# Changing a minibinder against a Comamonadaceae acylphosphatase

Target, an acylphosphatase from Comamonadaceae: MDQRDETALQTRLVRVRGRVQGVGYRYACVQQARALGITGWVRNRADDSVEAMLQGNPIQLASMCQWMEHDVPAARVERIDVDEVRPPPPRLDRFEQRPSE

Starting minibinder: SSKYPTAEEFLRAFIEFIKENDPGLYEKYKESFENLEEAIKMNGFDFDSKEDRKRFLRYTKEAFDELIKEMKDKEKAKEFLKKLKKKLLN

The predicted pose of the binder on its target:
């Protein structure tokens, strides 16, 4: 019996620093993530960073992380930190903004 | 009318290469390819702009590298992608 032919899903936690709050960053992340089929969330943090949890396959996540670093309009990203989350958290149904923390 | 393909045409050329040369991999990632096409359309890459051609290559680099890593004939895929990229970098 052939095993499941599923794309391996990953979860990445991303922290983005720079001029990234108050410039439409989170809204843009929601639109891009949804187009890529990524589930998860994005939020502002009290230290002026943006934090995101991204759930998807390596193909989707690769393009999303590159876009978050280089291609968000009006943002100036100075640093991006990406970590794989293990064990993976429960898979969400959508990608949405979460309350700031 | 333009001397460059569109970003969508570039992506489709690579997807068709995968479909022809590694149908199993094509089926594995078929939904991801549809999503990537939509994301590329949403980003609005204008290949008449050199900056947008560079931005597209950066945006897709790791995704294409991941696909090549899984292909049966990695060297043929690398060579094909290199030829596609040459059309954008002058």
């Amino acid at each position: 019996m052939d095993q499941r032919d599923e794309t391996a899903l990953q979860t990445r936690l991303v922290r983005v620093r720079g001029r990234v709050q108050g410039v439409g960053y989170r809204y843009a992340c929601v639109q891009q993530a949804r187009a890529l089929g990524i589930t998860g969330w994005v939020r502002n943090r009290a230290d002026d960073s943006v934090e995101a949890m991204l759930q998807g396959n390596p193909i989707q996540l690769a393009s999303m992380c590159q876009w978050m670093e280089h291609d968000v309009p009006a943002a100036r990203v100075e640093r991006i930190d990406v970590d794989e989350v293990r064990p993976p958290p429960p898979r969400l149904d959508r990608f949405e903004q979460r309350p700031s923390e | 009318s333009s001397k460059y393909p569109t970003a969508e045409e570039f992506l489709r050329a690579f997807i068709e290469f995968i479909k022809e040369n590694d149908p199993g991999l094509y089926e594995k990632y078929k939904e991801s390819f549809e999503n990537l096409e939509e994301a590329i359309k949403m980003n609005g890459f204008d290949f008449d702009s050199k900056e947008d051609r560079k931005r597209f290559l950066r945006y897709t680099k790791e995704a294409f590298d991941e696909l090549i890593k899984e292909m049966k004939d990695k060297e043929k895929a690398k060579e094909f992608l290199k030829k596609l990229k040459k059309k954008l970098l002058n």

However plausible they look, all structures and binding effects here are computed predictions, not measurements.

## p.Arg58Asn + p.Tyr59Phe

Binder Arg58, on helix 3, rests against target His70 and forms a salt bridge with Asp71. Its neighbor Tyr59 packs against target Ser63 and Trp67, with a hydrogen bond to Gln32 and a backbone hydrogen bond to Ser63.

The variant comes out far behind the starting design in the prediction. Asn58 only grazes target Gln66, while Phe59 keeps the packing but neither hydrogen bond. Losing the charge, the hydroxyl or both is probably responsible.

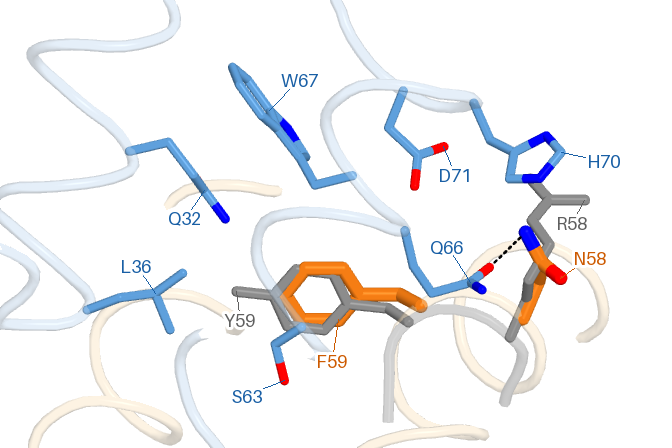
Binder p.Arg58Asn + p.Tyr59Phe, with old side chains gray, new ones orange, and target residues including Gln32, Trp67 and Asp71 blue. Dashes in these pictures mark polar contacts in a single prediction; the text counts only contacts that most of the models share.

## p.Arg55Lys + p.Leu67Phe

On binder helix 3, Arg55 lies against target Asp71, and Leu67 against target Ile59.

The prediction puts this pair far behind, with no reliable placement on the target. Lysine's shorter reach or phenylalanine's bulk could be at fault, but there are no dependable contacts to check.

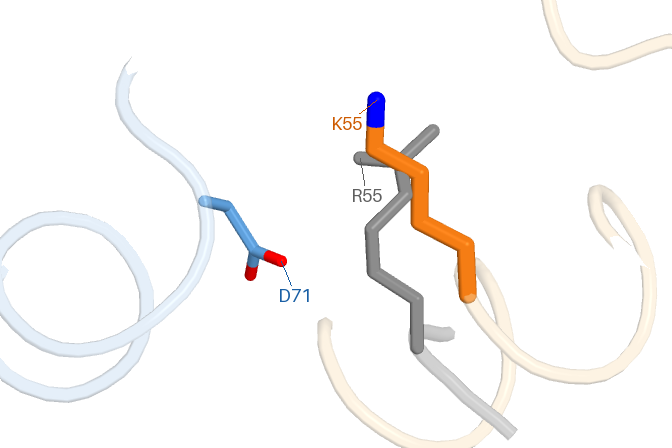
Binder p.Arg55Lys beside target Asp71.

## p.Asn43Met + p.Arg58His

Asn43, on binder helix 2, hydrogen-bonds to target Gln32 and Trp67. Binder Arg58 engages target His70 and Asp71.

This variant comes out behind in the prediction. Met43 packs against target Trp67 and Asp71 without hydrogen bonds, and His58 makes only a backbone hydrogen bond to target Gln66. Binder Tyr59, Glu62 and Ala63 also lose contacts. The added packing seems a poor trade for the polar interactions.

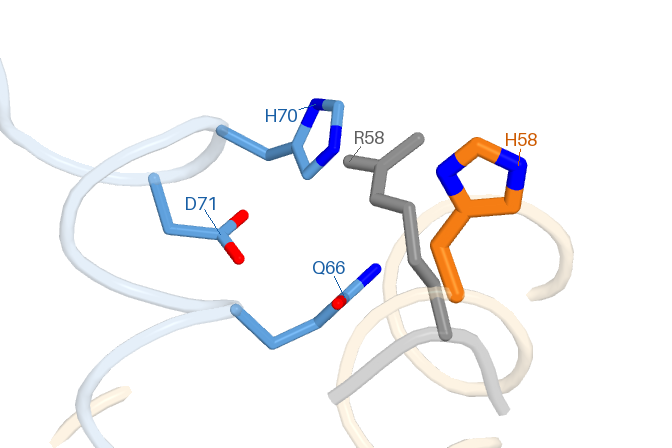
Binder p.Arg58His with target Gln66, His70 and Asp71.

## p.Met42Gln

From binder helix 2, Met42 lies across target Gln31, Gln32 and Ala35.

Glutamine falls behind in the prediction. It gains a hydrogen bond to the backbone of target Gln31 but gives up the packing, which suggests that nonpolar coverage of this helix is worth more than the new bond.

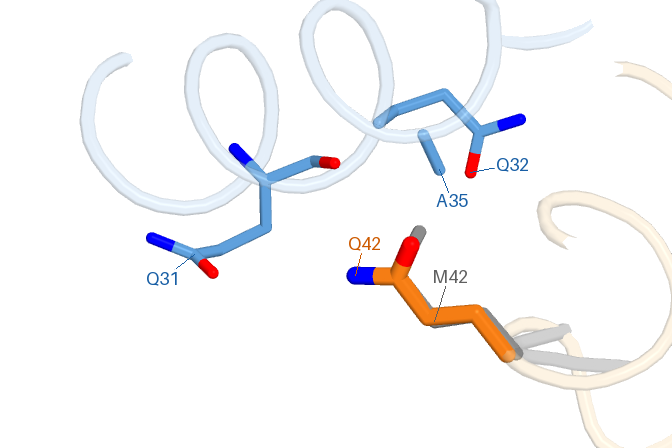
Binder p.Met42Gln with target Gln31, Gln32 and Ala35.

## p.Lys28Glu + p.Ala39Lys

Both positions are on binder helix 2. Lys28 has no lasting contact with the target, whereas Ala39 nestles against target Ala35 and Leu36.

In the prediction, the variant comes out far behind, and its binding arrangement is uncertain. A long, charged lysine may not fit the alanine's nonpolar spot, although the charge reversal at position 28 could contribute.

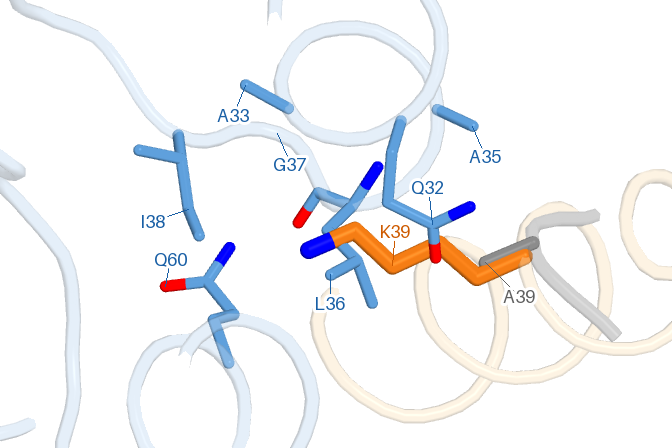
Binder p.Ala39Lys, laid onto the parent sequence's pose, with target residues including Ala35 and Leu36.

## p.Asn43Ser + p.Leu88Ile

These changes replace binder Asn43, the hydrogen-bond partner of target Gln32 and Trp67, and binder Leu88, on helix 4 outside the interface.

Together they land far behind in the prediction, leaving no trustworthy complex. Serine may be too short to reach both partners, but an effect of isoleucine on helix 4 cannot be excluded.

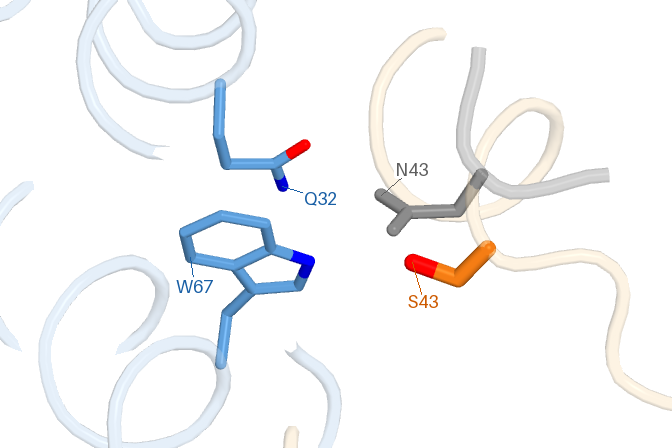
Binder p.Asn43Ser with target Gln32 and Trp67.

## p.Glu38Lys + p.Phe47Leu

Glu38, on binder helix 2, just brushes target Ala35. Phe47 sits in a binder loop with no consistent target contact.

The pair comes out ahead in the prediction and becomes the parent sequence. Lys38 packs against target Ala35, which binder Ala39 releases, and Leu47 stays off the interface. Binder Arg55 now forms a salt bridge with target Asp71. That bridge and lysine's long hydrocarbon stem may help, though neither change can be credited alone.

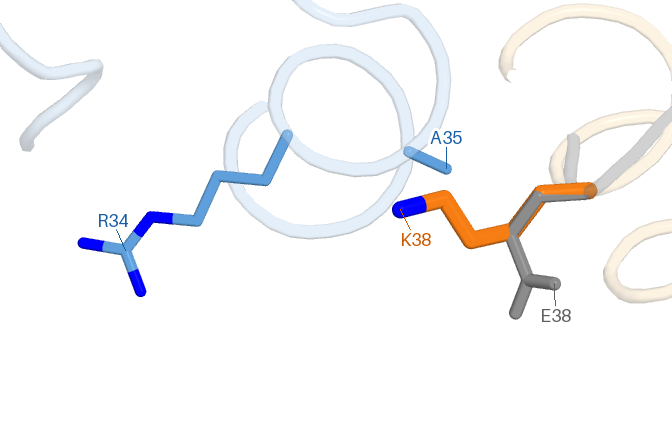
Binder p.Glu38Lys with target Arg34 and Ala35.

## p.Tyr29Asn

Tyr29, on binder helix 2, leans on target Asn57 and Ile59.

With asparagine here, the design drops far behind the parent sequence in the prediction. Asn29 reaches only Ile59, and although binder Ala39 regains target Ala35, the small amide probably cannot replace the ring's broad surface.

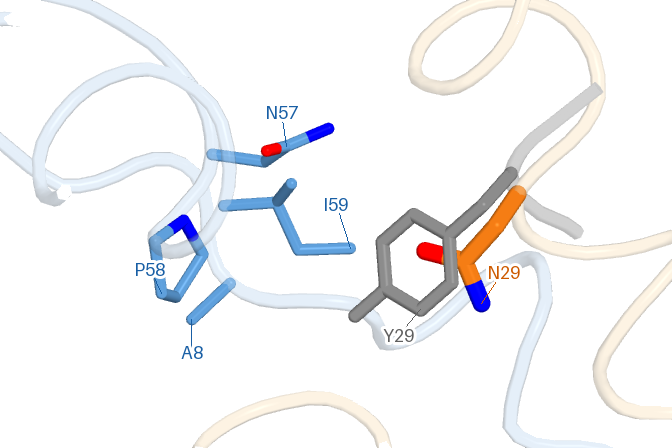
Binder p.Tyr29Asn with target Ala8, Asn57, Pro58 and Ile59.

## p.Ile40Ala

Ile40 belongs to binder helix 2 and makes no sustained contact with the target.

Alanine comes out ahead in the prediction and is carried forward. It stays off the target too. Elsewhere, binder Arg58 gains a backbone hydrogen bond to target Gln66, binder Tyr59 loses target Ser63, and binder Ala63 loosens from target Ile59. The smaller side chain may let the helices settle differently, but the contacts do not clearly explain the gain.

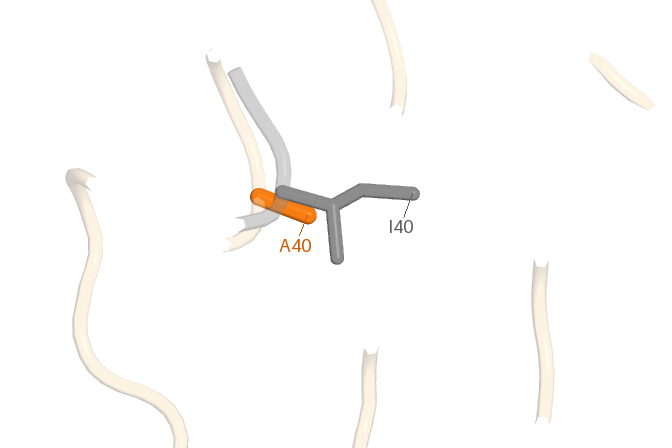
Binder p.Ile40Ala, with no target residue close enough to draw.

## p.Arg58Lys + p.Ala63Gly

Binder Arg58 now engages target Gln66, His70 and Asp71. Further along helix 3, binder Ala63 skims target Ile59, Ala62 and Ser63.

The prediction leaves this variant far behind, without a convincing docked position. Positive charge alone may not replace arginine's flat guanidinium group, or glycine may destabilize the helix.

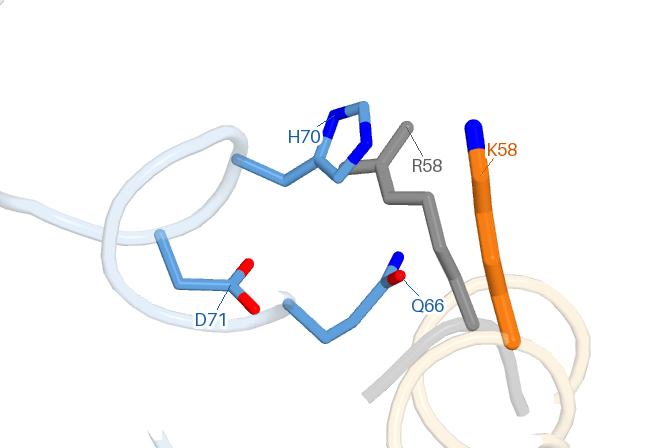
Binder p.Arg58Lys with target Gln66, His70 and Asp71.

## p.Met42Lys + p.Ala63Pro

Binder Met42 covers target Gln31, Gln32 and Ala35, while binder Ala63 has only glancing contacts with target Ile59, Ala62 and Ser63.

This combination comes out far behind in the prediction. Lys42 keeps target Gln31 and Ala35 but loses Gln32, and Pro63 packs against target Ala62 and Ser63. Proline likely strains helix 3, and position 42 may again suffer from a more polar side chain.

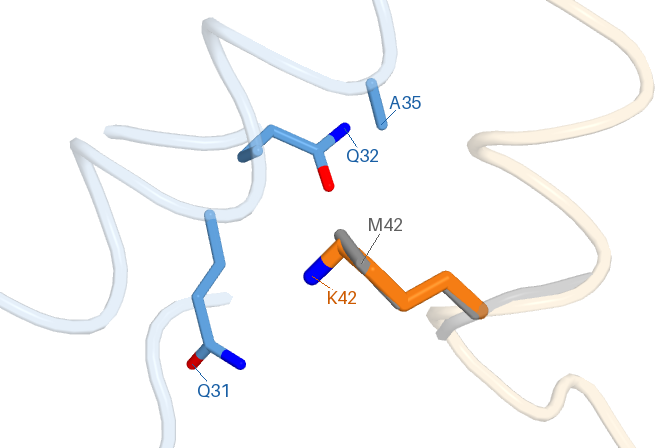
Binder p.Met42Lys with target Gln31, Gln32 and Ala35.

## p.Tyr29Thr + p.Glu66Arg

Binder Tyr29 spans target Asn57 and Ile59, and Glu66, on binder helix 3, rests on target Pro58.

The variant trails far behind in the prediction. Thr29 merely brushes target Thr7 and Ile59. Arg66 keeps target Pro58 and gains a salt bridge to target Glu6, but sits near the target's positively charged Arg12. Losing the ring is a likely cost, as with p.Tyr29Asn, and repulsion may offset the new bridge.

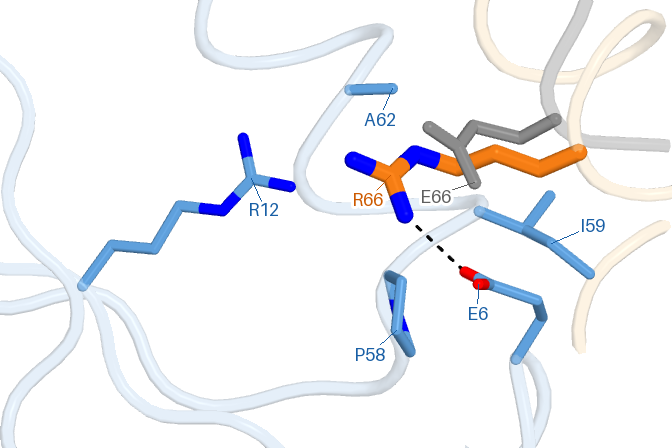
Binder p.Glu66Arg with target residues including Glu6, Arg12 and Pro58.

## p.Arg58Tyr + p.Leu67Tyr

Tyrosines replace binder Arg58, which contacts target Gln66, His70 and Asp71, and binder Leu67, which contacts target Ile59.

They come out far behind in the prediction, and no well-defined complex emerges. Tyrosine cannot supply the salt bridge to Asp71, and a ring may crowd position 67, though neither aromatic change there is tested alone.

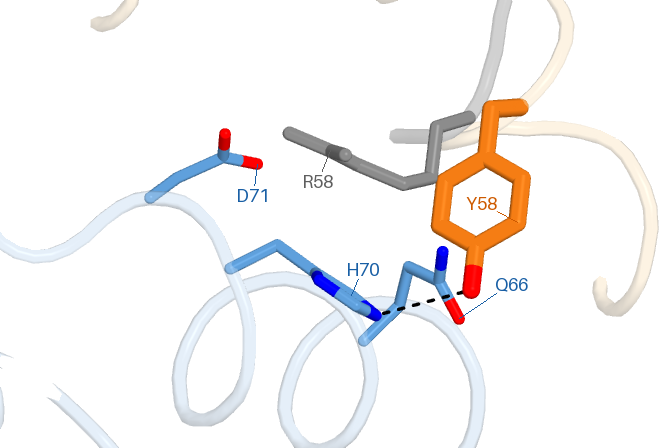
Binder p.Arg58Tyr with target Gln66, His70 and Asp71.

## p.Ala39Met + p.Arg55Tyr

In the parent sequence, Ala39 touches target Leu36, and Arg55 pairs with the charge of target Asp71.

The prediction places the variant far behind and cannot settle how it docks. Methionine, like lysine earlier, may be too large for position 39, while tyrosine removes a positive partner for Asp71. Either could explain the drop.

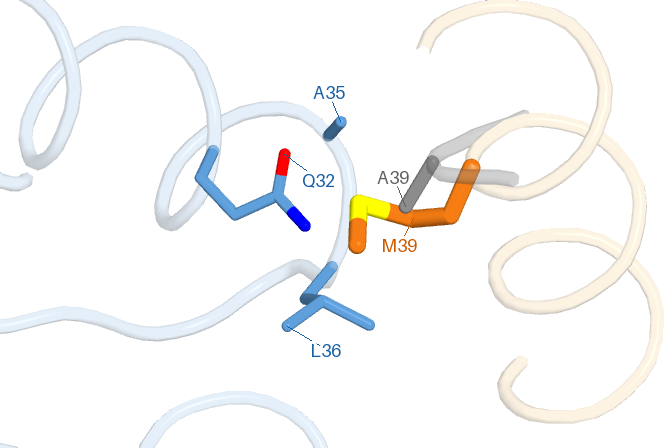
Binder p.Ala39Met with target Gln32, Ala35 and Leu36.

## p.Tyr59Gln

Binder Tyr59 hydrogen-bonds to target Gln32 and lies against target Trp67.

This single change comes out far behind in the prediction. Gln59 still touches Trp67, but the bond to Gln32 disappears, as does binder Arg55's salt bridge to target Asp71. Tyrosine probably suits the site because its rigid ring both packs and positions a hydroxyl, which the earlier phenylalanine lacks.

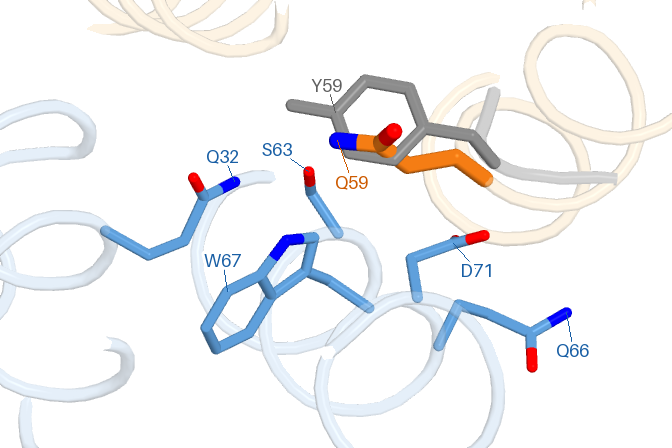
Binder p.Tyr59Gln with target residues including Gln32, Trp67 and Asp71.

## p.Glu37Leu + p.Glu62Leu

Glu37, on binder helix 2, has no regular target partner. Glu62, on binder helix 3, now sits against target Ala62.

The two leucines come out ahead in the prediction, and both join the parent sequence. Leu62 packs against target Ala62 and Gln66, and binder Ala63 settles onto target Ser63. A nonpolar side chain plausibly fits this patch better than a carboxylate. Leu37 remains outside the interface but might help by stabilizing its helix.

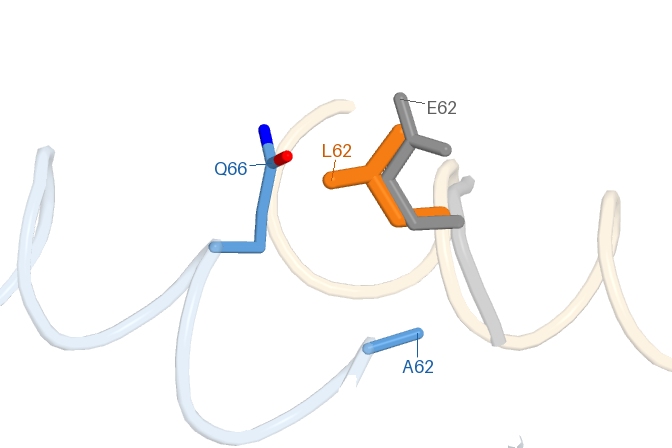
Binder p.Glu62Leu with target Ala62 and Gln66.

## p.Arg58Met

Binder Arg58 has a salt bridge to target Asp71, packing against His70 and a backbone hydrogen bond to Gln66.

Methionine ends up behind in the prediction. Of those interactions it keeps only the backbone bond, though binder Met42 regains target Gln32. With position 58 changed alone, the result suggests that a long side chain is not enough and that arginine's charged tip matters.

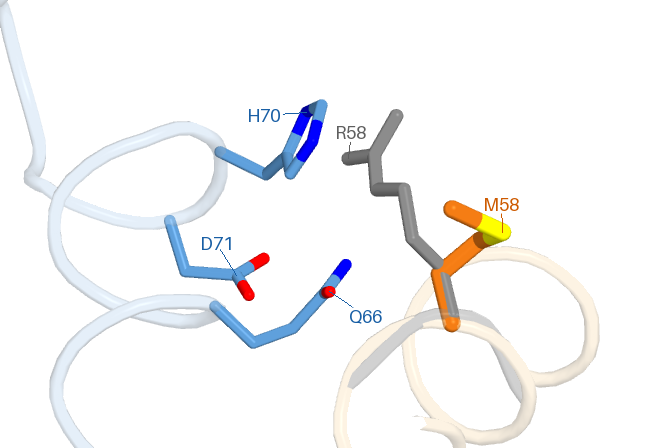
Binder p.Arg58Met with target Gln66, His70 and Asp71.

## The resulting design

The best design carries p.Glu37Leu + p.Glu38Lys + p.Ile40Ala + p.Phe47Leu + p.Glu62Leu. It comes out far ahead of the start in the prediction, with a confidently modelled interface.

Its sequence: SSKYPTAEEFLRAFIEFIKENDPGLYEKYKESFENLLKAAKMNGFDLDSKEDRKRFLRYTKLAFDELIKEMKDKEKAKEFLKKLKKKLLN

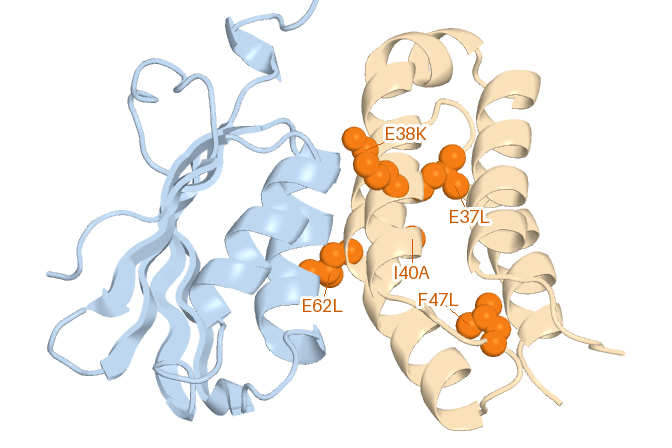
The whole final complex, with the target pale blue, the binder pale orange and side chains that differ from the start as orange spheres.

## What this target wants from a binder

The predictions favor a polar center presented by binder helices 2 and 3. Asn43 offers an amide to target Gln32 and Trp67, and Tyr59 meets the same pair with a hydroxyl and a ring. Binder arginines at 55 and 58 pair with target Asp71, with the more direct evidence for Arg58.

Around that center, they favor close packing: an aromatic ring at binder position 29 over target Asn57 and Ile59, and methionine at 42 over target Gln31 and Ala35. Paired changes give less certain support for a small alanine at 39 against target Leu36, lysine at 38 against target Ala35, leucine at 62 against target Ala62 and Gln66, and leucine at 67 against target Ile59. Off the interface, alanine is preferred to isoleucine at binder position 40.

The predictions argue against shrinking binder Tyr29 or Tyr59, making position 42 polar, or removing Arg58's charge. More tentatively, they disfavor replacing Asn43, adding bulk at 39 or 67, and putting glycine or proline at 63. A new hydrogen bond or salt bridge does not appear to make up for lost packing on this surface.